Mutating an antibody Fv against transcription elongation factor 1 homolog

The target is transcription elongation factor 1 homolog: MGKRKSSRKPQGSKKREPLETQFTCLFCNHPKAVTCKIDTTARIGYLKCKVCGQEWSHDTDALSEPIDVYSLWIDACEEVNKEN

The starting Fv, with heavy (H:) and light (L:) chains each numbered sequentially, is: VH: DVQLQESGPSLVKPSQTLSLTCSVTGDSITDGFWSWIRKFPGNRLEYMGYVGIYDYTLYNPSLKSRISITRDTSKNQYYLDLNSVTTEDTATYYCANSDLGYWGQGTLVTVSA VL: DIVLTQSPATLSVTPGNSVSLSCRASQSVYSVLHWYQQKSHESPRLLIKAARVRESGIPSRFSGSGSGTDFTLSINSVETEDFGMYFCQQGSSLNKTFGGGTKLEIK

The two are predicted to dock like this:
Amino acid sequence: MGKRKSSRKPQGSKKREPLETQFTCLFCNHPKAVTCKIDTTARIGYLKCKVCGQEWSHDTDALSEPIDVYSLWIDACEEVNKEN
Amino acid sequence: DVQLQESGPSLVKPSQTLSLTCSVTGDSITDGFWSWIRKFPGNRLEYMGYVGIYDYTLYNPSLKSRISITRDTSKNQYYLDLNSVTTEDTATYYCANSDLGYWGQGTLVTVSA
Amino acid sequence: DIVLTQSPATLSVTPGNSVSLSCRASQSVYSVLHWYQQKSHESPRLLIKAARVRESGIPSRFSGSGSGTDFTLSINSVETEDFGMYFCQQGSSLNKTFGGGTKLEIK
């Protein structure tokens, strides 16, 4: 090879992979069915399952990402299960 | 952008089936949740149910034995069938999208002998 | 079912004054609480979603607050076009429910 393919190493990624915003629904188990969004002005995150319609929302802070909303939802669902 | 329009009869006799159509323009009904809501005399609102992706449906438990919500994606329409109606089903019926941000104009259906 | 209790049932106000409308849930709905306005002979109009997020095109005089079981819709400096019915709606459970409504009327 005599020459290095610099476009692969120095470029890094031409396209940054965004943080995951779609997740598996805990209720209907469909993959990529739950979309999490954050309103940074109102400091609230919300999610909705496009298949079964489950929706949820919670307060967020300036550093919150969509996956954090999903994690909070998982925690809330686990709390309900412990009380049952 | 998105517009919903209810159509169907305004008068239905007891024990018959109430059948309504919602015509949607400005968006495809292939995704999302396409709902029916009704408002009784006295301003009480009741969420009836929806049809969505994969023809998945969810119905208000109080109506579950009588209600059917279906869709025809080729016509961009979805439908309400409510069986065995009584005068208690007299209401204004609305179709609405999944976020309930877009509503039809509503259609008054009277159930009377 | 999650019961939403709205109070007061009727609220009389002089235009220019501010009001607060209450919605109380029978169990926690987290922040999955939405507010609608319905004027005579019109369809409901979404004002506030997720307890405090104003829908596009809604005037800034409308604001929402609360979480869990106690929620408030506030209208600062009520205008004449604001009179009508106001409903809260929870989406926390799949069996969505509405409150009984508050009628906002001119004093």

All structures and changes in binding here are computed, not measured.

Trial 1 is H:G101D + L:L94P. H:G101 has no stable contact, while L:L94 rests against the target's G53 and Q54 (residues without a chain prefix are always the target's). Predicted affinity is higher, and this becomes the current lead. The proline sits on C52 and G53, and L:S31 now hydrogen-bonds to both the backbone and side chain of S57. Proline may stiffen CDR-L3, but an indirect effect of H:D101, which has no steady contact, can't be excluded.

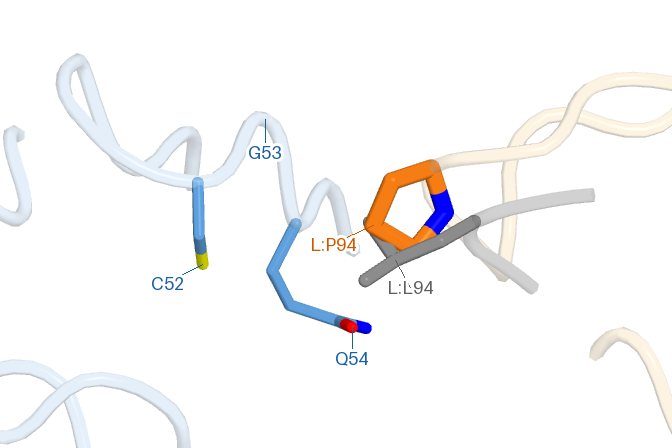
L:L94P near C52, G53 and Q54, with the old side chain gray, the new one orange and target residues blue. Throughout, dashed lines are the polar contacts of just the one model drawn; the discussion ignores those that don't recur across predictions.

Trial 2, H:Y56F, removes the hydroxyl from a tyrosine that hydrogen-bonds to the target's H30 and leans on H30 and V51. It is predicted to impair binding severely. Phenylalanine lies against V51 and C52 without that bond, and L:S31 loses its new bonds to S57. In this particular lead, the hydroxyl may help hold the pose.

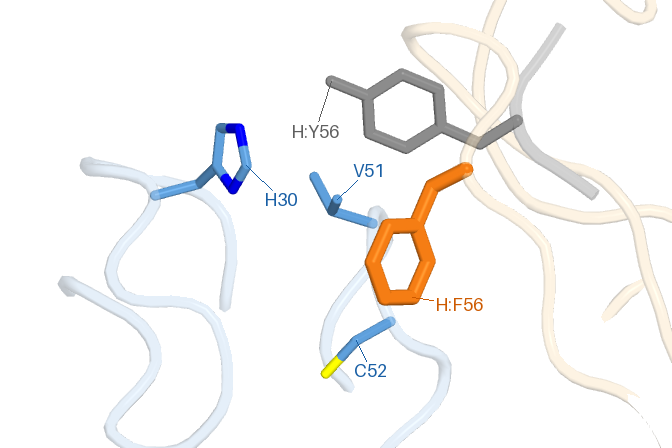
H:Y56F near the target's H30, V51 and C52.

Trial 3 combines H:F33N + H:G52A + L:S31T + L:V32N. H:F33 covers K48 through V51 plus G53, H:G52 has no steady partner, L:S31 bonds to S57, and L:V32 touches E55 and W56. The variant is more likely to bind, by the model, and all four carry forward.

H:N33 bonds to the G53 backbone and H:A52 reaches C52. In CDR-L1, both new residues bond to the backbone and side chain of S57, while L:T31 also bonds to the H58 backbone and contacts I44 and D59. Short polar side chains plausibly suit this strand's available backbone groups, though no single mutation can be credited.

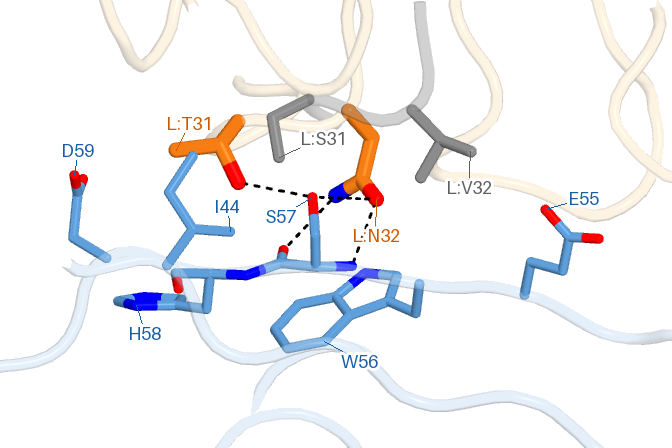
L:S31T + L:V32N beside I44 and the target's E55 to D59.

Trial 4 tries H:N33D + H:A52L + L:N32D + L:P94G. The two asparagines bond to G53 and S57 respectively, H:A52 touches C52, and L:P94 now lies on F27 and Q54. Predicted affinity is much lower. No reliable pose emerges, so contacts can't explain it. One possibility is that aspartate, lacking asparagine's side-chain donor, fits poorly against backbone carbonyls.

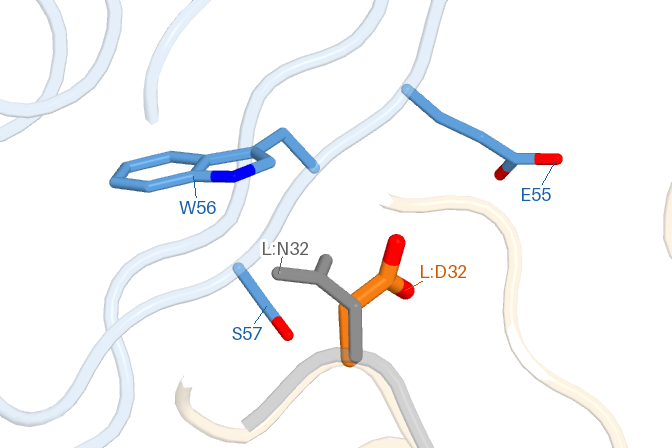
L:N32D with E55, W56 and S57.

Trial 5 is H:Y56W + L:A50V + L:V53A + L:P94L. At this point H:Y56 bonds to the F27 backbone and touches C28 and C52. L:A50 meets I44 and Y46, L:V53 grazes those two and A42, and L:P94 contacts F27 and Q54. The model finds this far less likely to bind. It cannot place the Fv with confidence, so crowding by the three larger side chains is only a guess.

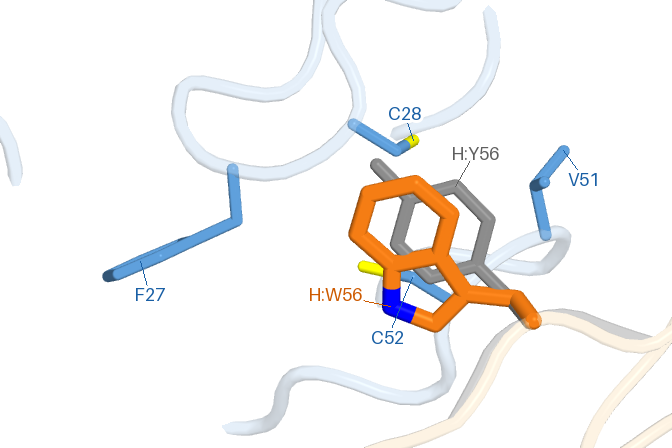
H:Y56W, overlaid on the earlier pose, near F27, C28, V51 and C52.

Trial 6 shrinks four residues with H:I53A + L:Y30S + L:T31S + L:N32S. H:I53 touches V51, L:Y30 spans W56, H58 and A76, and L:T31 and L:N32 grip the strand around S57. Predicted affinity is sharply lower. H:A53 still reaches V51 and all three serines make hydrogen bonds, but CDR-L1 gives up its packing on I44, W56 and A76. Hydrogen bonds alone are probably not enough on this face.

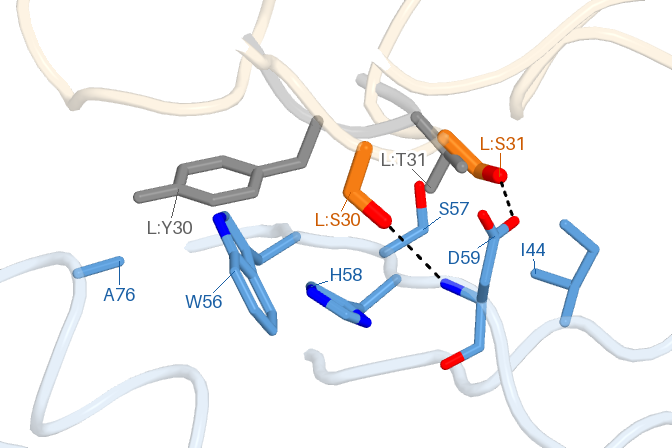
L:T31S + L:Y30S near I44, W56 to D59, and A76.

Trial 7 takes H:I53A alone, trimming the CDR-H2 isoleucine that sits on V51. This is predicted to improve binding and joins the current lead. Alanine keeps the V51 contact, H:G32 gains a backbone-to-backbone bond with V51, and H:N33 bonds to the C52 backbone, while H:Y50 and H:Y56 leave C52. Removing the beta-branched side chain may let CDR-H1 settle onto this target loop. It also points to the serines as the problem in trial 6.

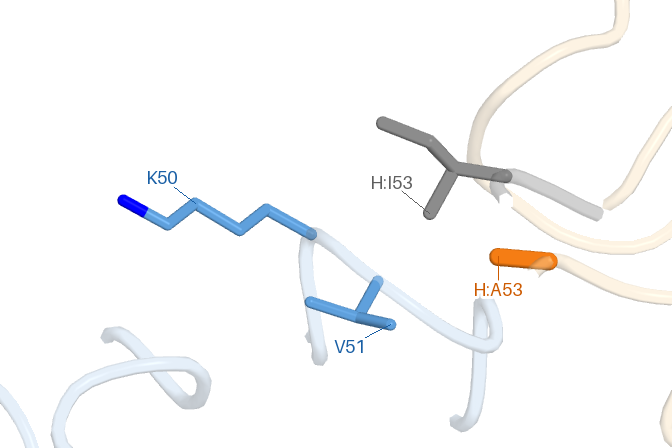
H:I53A beside K50 and V51.

Trial 8 pairs H:Y54L + L:N32H. The tyrosine lies on the target's H30 and V51, and the asparagine touches W56 and bonds twice to S57. Binding is predicted to be badly impaired. With no trustworthy pose, the cause stays open: leucine lacks the broad aromatic face, and histidine may not reproduce the amide's bonding geometry.

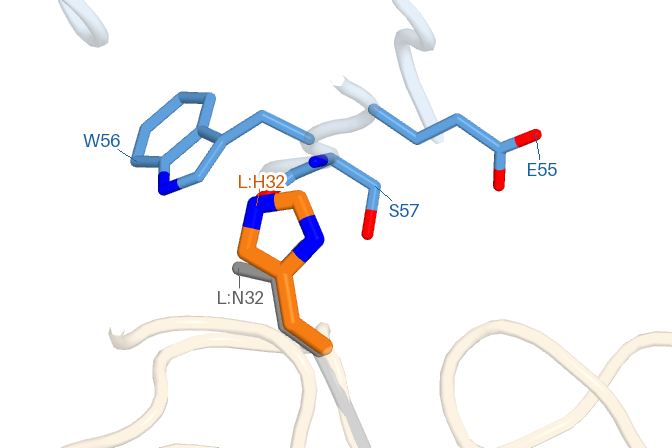
L:N32H, overlaid on the earlier pose, near E55, W56 and S57.

Trial 9 is H:A53I + H:Y54L + H:D99Y + L:T31N. H:A53 and H:Y54 both touch V51, H:D99 forms a salt bridge with K48 while sitting near the like-charged E55, and L:T31 bonds to S57 and H58. Predicted affinity is far lower. The salt bridge disappears, H:L54 only skims V51, and L:N31 bonds to S57 and D59 but leaves I44. The backbone bonds CDR-H1 gained in trial 7 vanish too, so several losses probably add up.

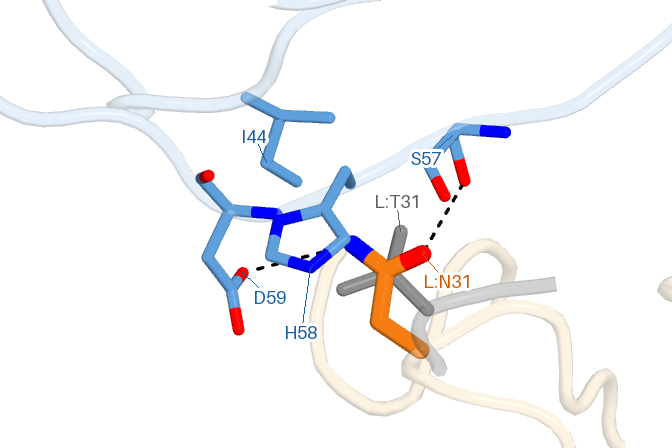
L:T31N near I44, S57, H58 and D59.

Trial 10 brings H:D31Q + H:G32S + L:N32T + L:P94D. H:D31 brushes K50 and V51, H:G32 bonds to the V51 backbone, L:N32 holds S57, and L:P94 rests on F27 and Q54. By the model, the result is much less likely to bind. Neither new heavy-chain residue keeps a steady contact, L:T32 retains only the backbone bond to S57, and L:D94 hardly reaches its neighbors. A charge is probably a poor match for the ring of F27.

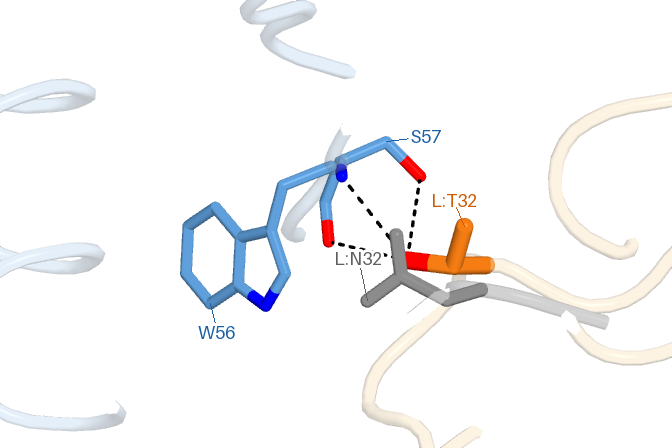
L:N32T beside W56 and S57.

Trial 11, H:S98T + L:N32W, changes a serine that grazes G53 and E55 and the asparagine bonded to S57. Predicted affinity is lower. H:T98 remains peripheral, while tryptophan spreads over Y46 and E55 through S57 but bonds to S57 only through its own backbone. CDR-H1 also loses its bonds to V51 and C52. The extra surface apparently doesn't make up for the lost polar contacts.

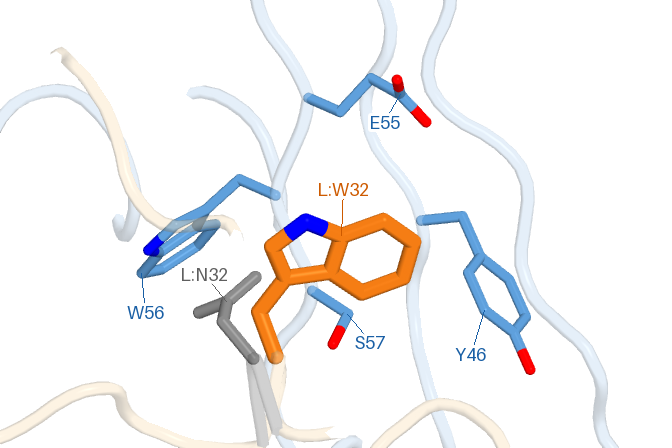
L:N32W near Y46, E55, W56 and S57.

Trial 12 is H:Y50H + H:D99L + L:T31V + L:N32D. H:Y50 bonds to Q54, H:D99 pairs with K48, and the light-chain pair bonds along S57 and H58. The set is predicted to impair binding heavily. H:H50 bonds to the C52 backbone instead, and leucine cannot pair with K48. Valine has threonine's shape without its hydroxyl and only touches H58, while L:D32 loses the S57 backbone bond. Those missing donors are a likely part of the cost.

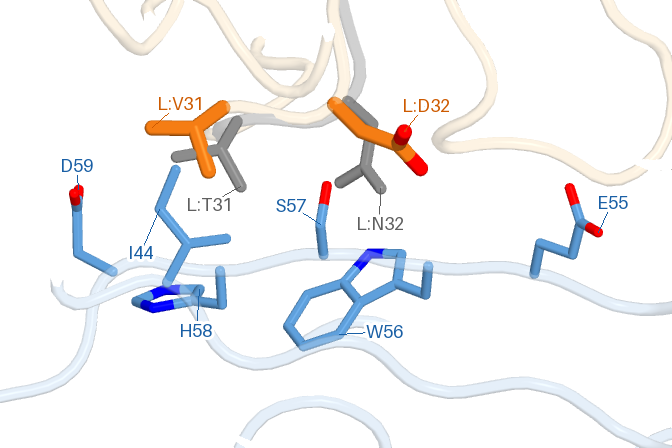
L:T31V + L:N32D beside I44 and the target's E55 to D59.

Trial 13 tests H:Y56N + H:S98A. In the current lead, H:Y56 only packs against C28, and H:S98 lightly touches G53 and E55. Predicted affinity is about the same, so neither is kept. H:N56 has no lasting contact and H:A98 just brushes G53. H:Y56 no longer makes the hydrogen bond it had going into trial 2, which may explain why it now seems dispensable.

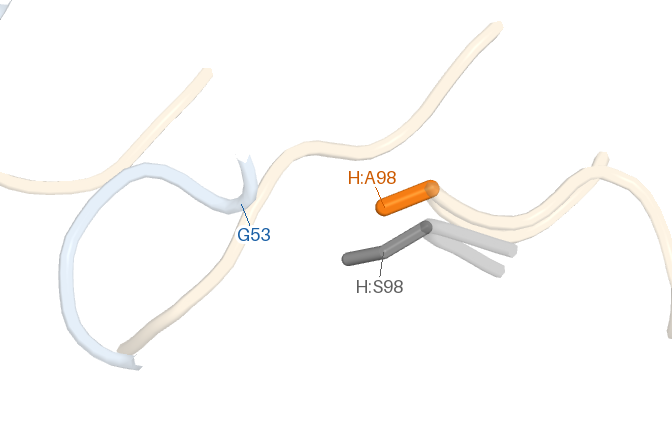
H:S98A near G53.

Trial 14 makes H:A53V + H:Y54W + H:D99L + L:P94L. The first two positions sit on V51, with H:Y54 also on the target's H30. H:D99 pairs with K48, and L:P94 touches F27 and Q54. The model rates the variant far less likely to bind. Much of the packing survives, but the salt bridge goes, as do the bonds from H:G32 to V51 and H:Y50 to Q54. Hydrophobic bulk seems a poor substitute for them.

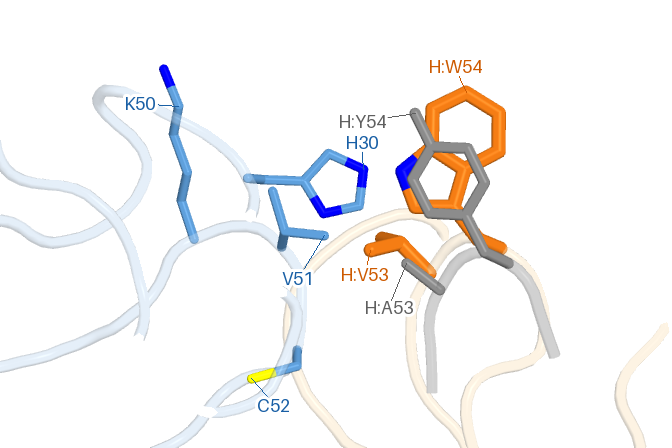
H:Y54W + H:A53V near the target's H30, K50, V51 and C52.

Trial 15, H:A53Y + H:Y56D, replaces residues touching V51 and C28 respectively. Predicted binding is essentially unchanged, and the current lead stays. H:Y53 rests on V51, H:Y54 lets go of it, and H:D56 has no steady partner. So H:53 need not be small, and branching near the backbone may matter more than size.

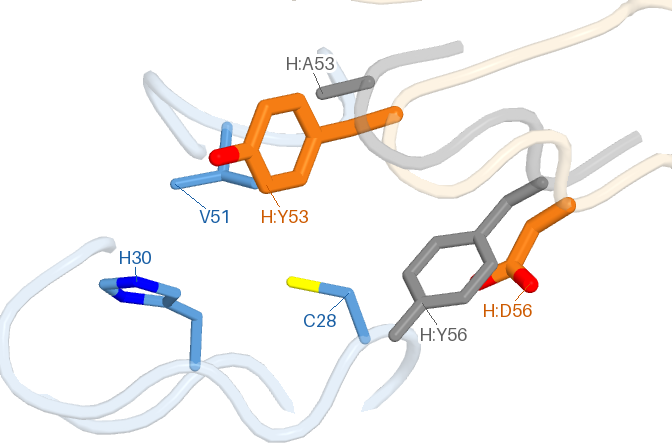
H:A53Y + H:Y56D near the target's C28, H30 and V51.

Trial 16 is H:G32L, at the glycine whose backbone bonds to V51. The variant is about as likely to bind, by the model, and is not carried forward. Leucine preserves that bond and adds packing on K48, K50 and G53. The contacts don't reveal why this brings no gain.

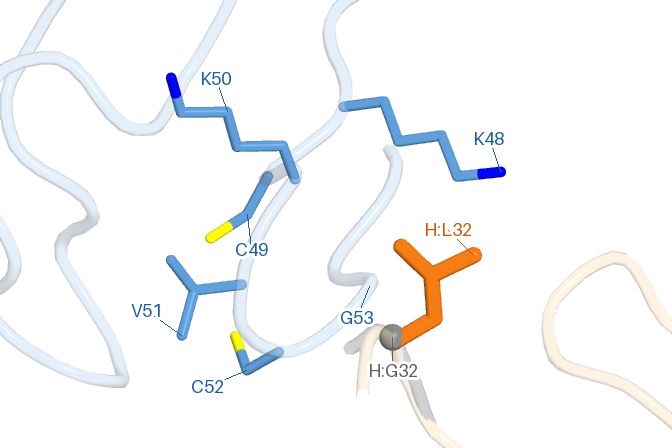
H:G32L beside the target's K48 to G53.

The best design overall comes from trial 7 and carries H:F33N + H:G52A + H:I53A + H:G101D + L:S31T + L:V32N + L:L94P. Its predicted affinity is far higher than the start's, with a confidently modelled interface: VH: DVQLQESGPSLVKPSQTLSLTCSVTGDSITDGNWSWIRKFPGNRLEYMGYVAAYDYTLYNPSLKSRISITRDTSKNQYYLDLNSVTTEDTATYYCANSDLDYWGQGTLVTVSA VL: DIVLTQSPATLSVTPGNSVSLSCRASQSVYTNLHWYQQKSHESPRLLIKAARVRESGIPSRFSGSGSGTDFTLSINSVETEDFGMYFCQQGSSPNKTFGGGTKLEIK

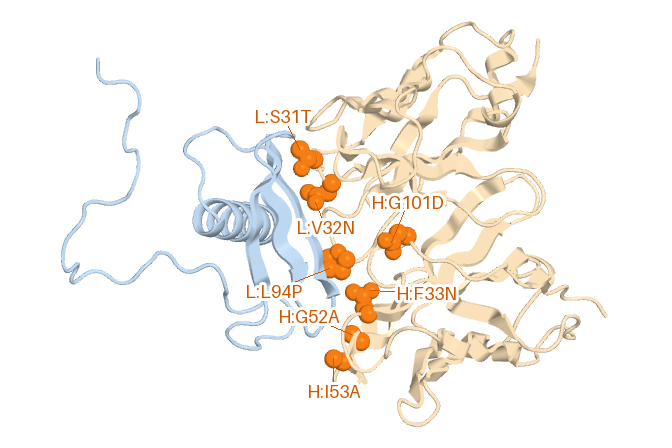
The final complex, with the target pale blue, the binder pale orange and the mutated side chains as orange spheres.

For this target, the predictions favor a binder that hydrogen-bonds to two stretches of backbone. Along S57 and H58, that means threonine at L:31 and asparagine at L:32, flanked by the ring of L:Y30 on W56, H58 and A76. Along V51 to G53, it means the H:32 backbone and asparagine at H:33, with alanines at H:52 and H:53 alongside.

Around these, the favored design has tyrosines at H:50 for Q54 and H:54 for H30 and V51, proline at L:94 against F27, and salt bridges from H:D99 to K48 and from the never-mutated L:R52 to D59. H:56 and H:98 look tolerant in the final setting, and H:32 accepts leucine.

The predictions argue against trimming CDR-L1 to serines, putting acidic or bulky residues at L:32, beta-branching at H:53, and trading H:D99 for a hydrophobic side chain. Most of these warnings come from combined mutations, so they are less certain for any one position.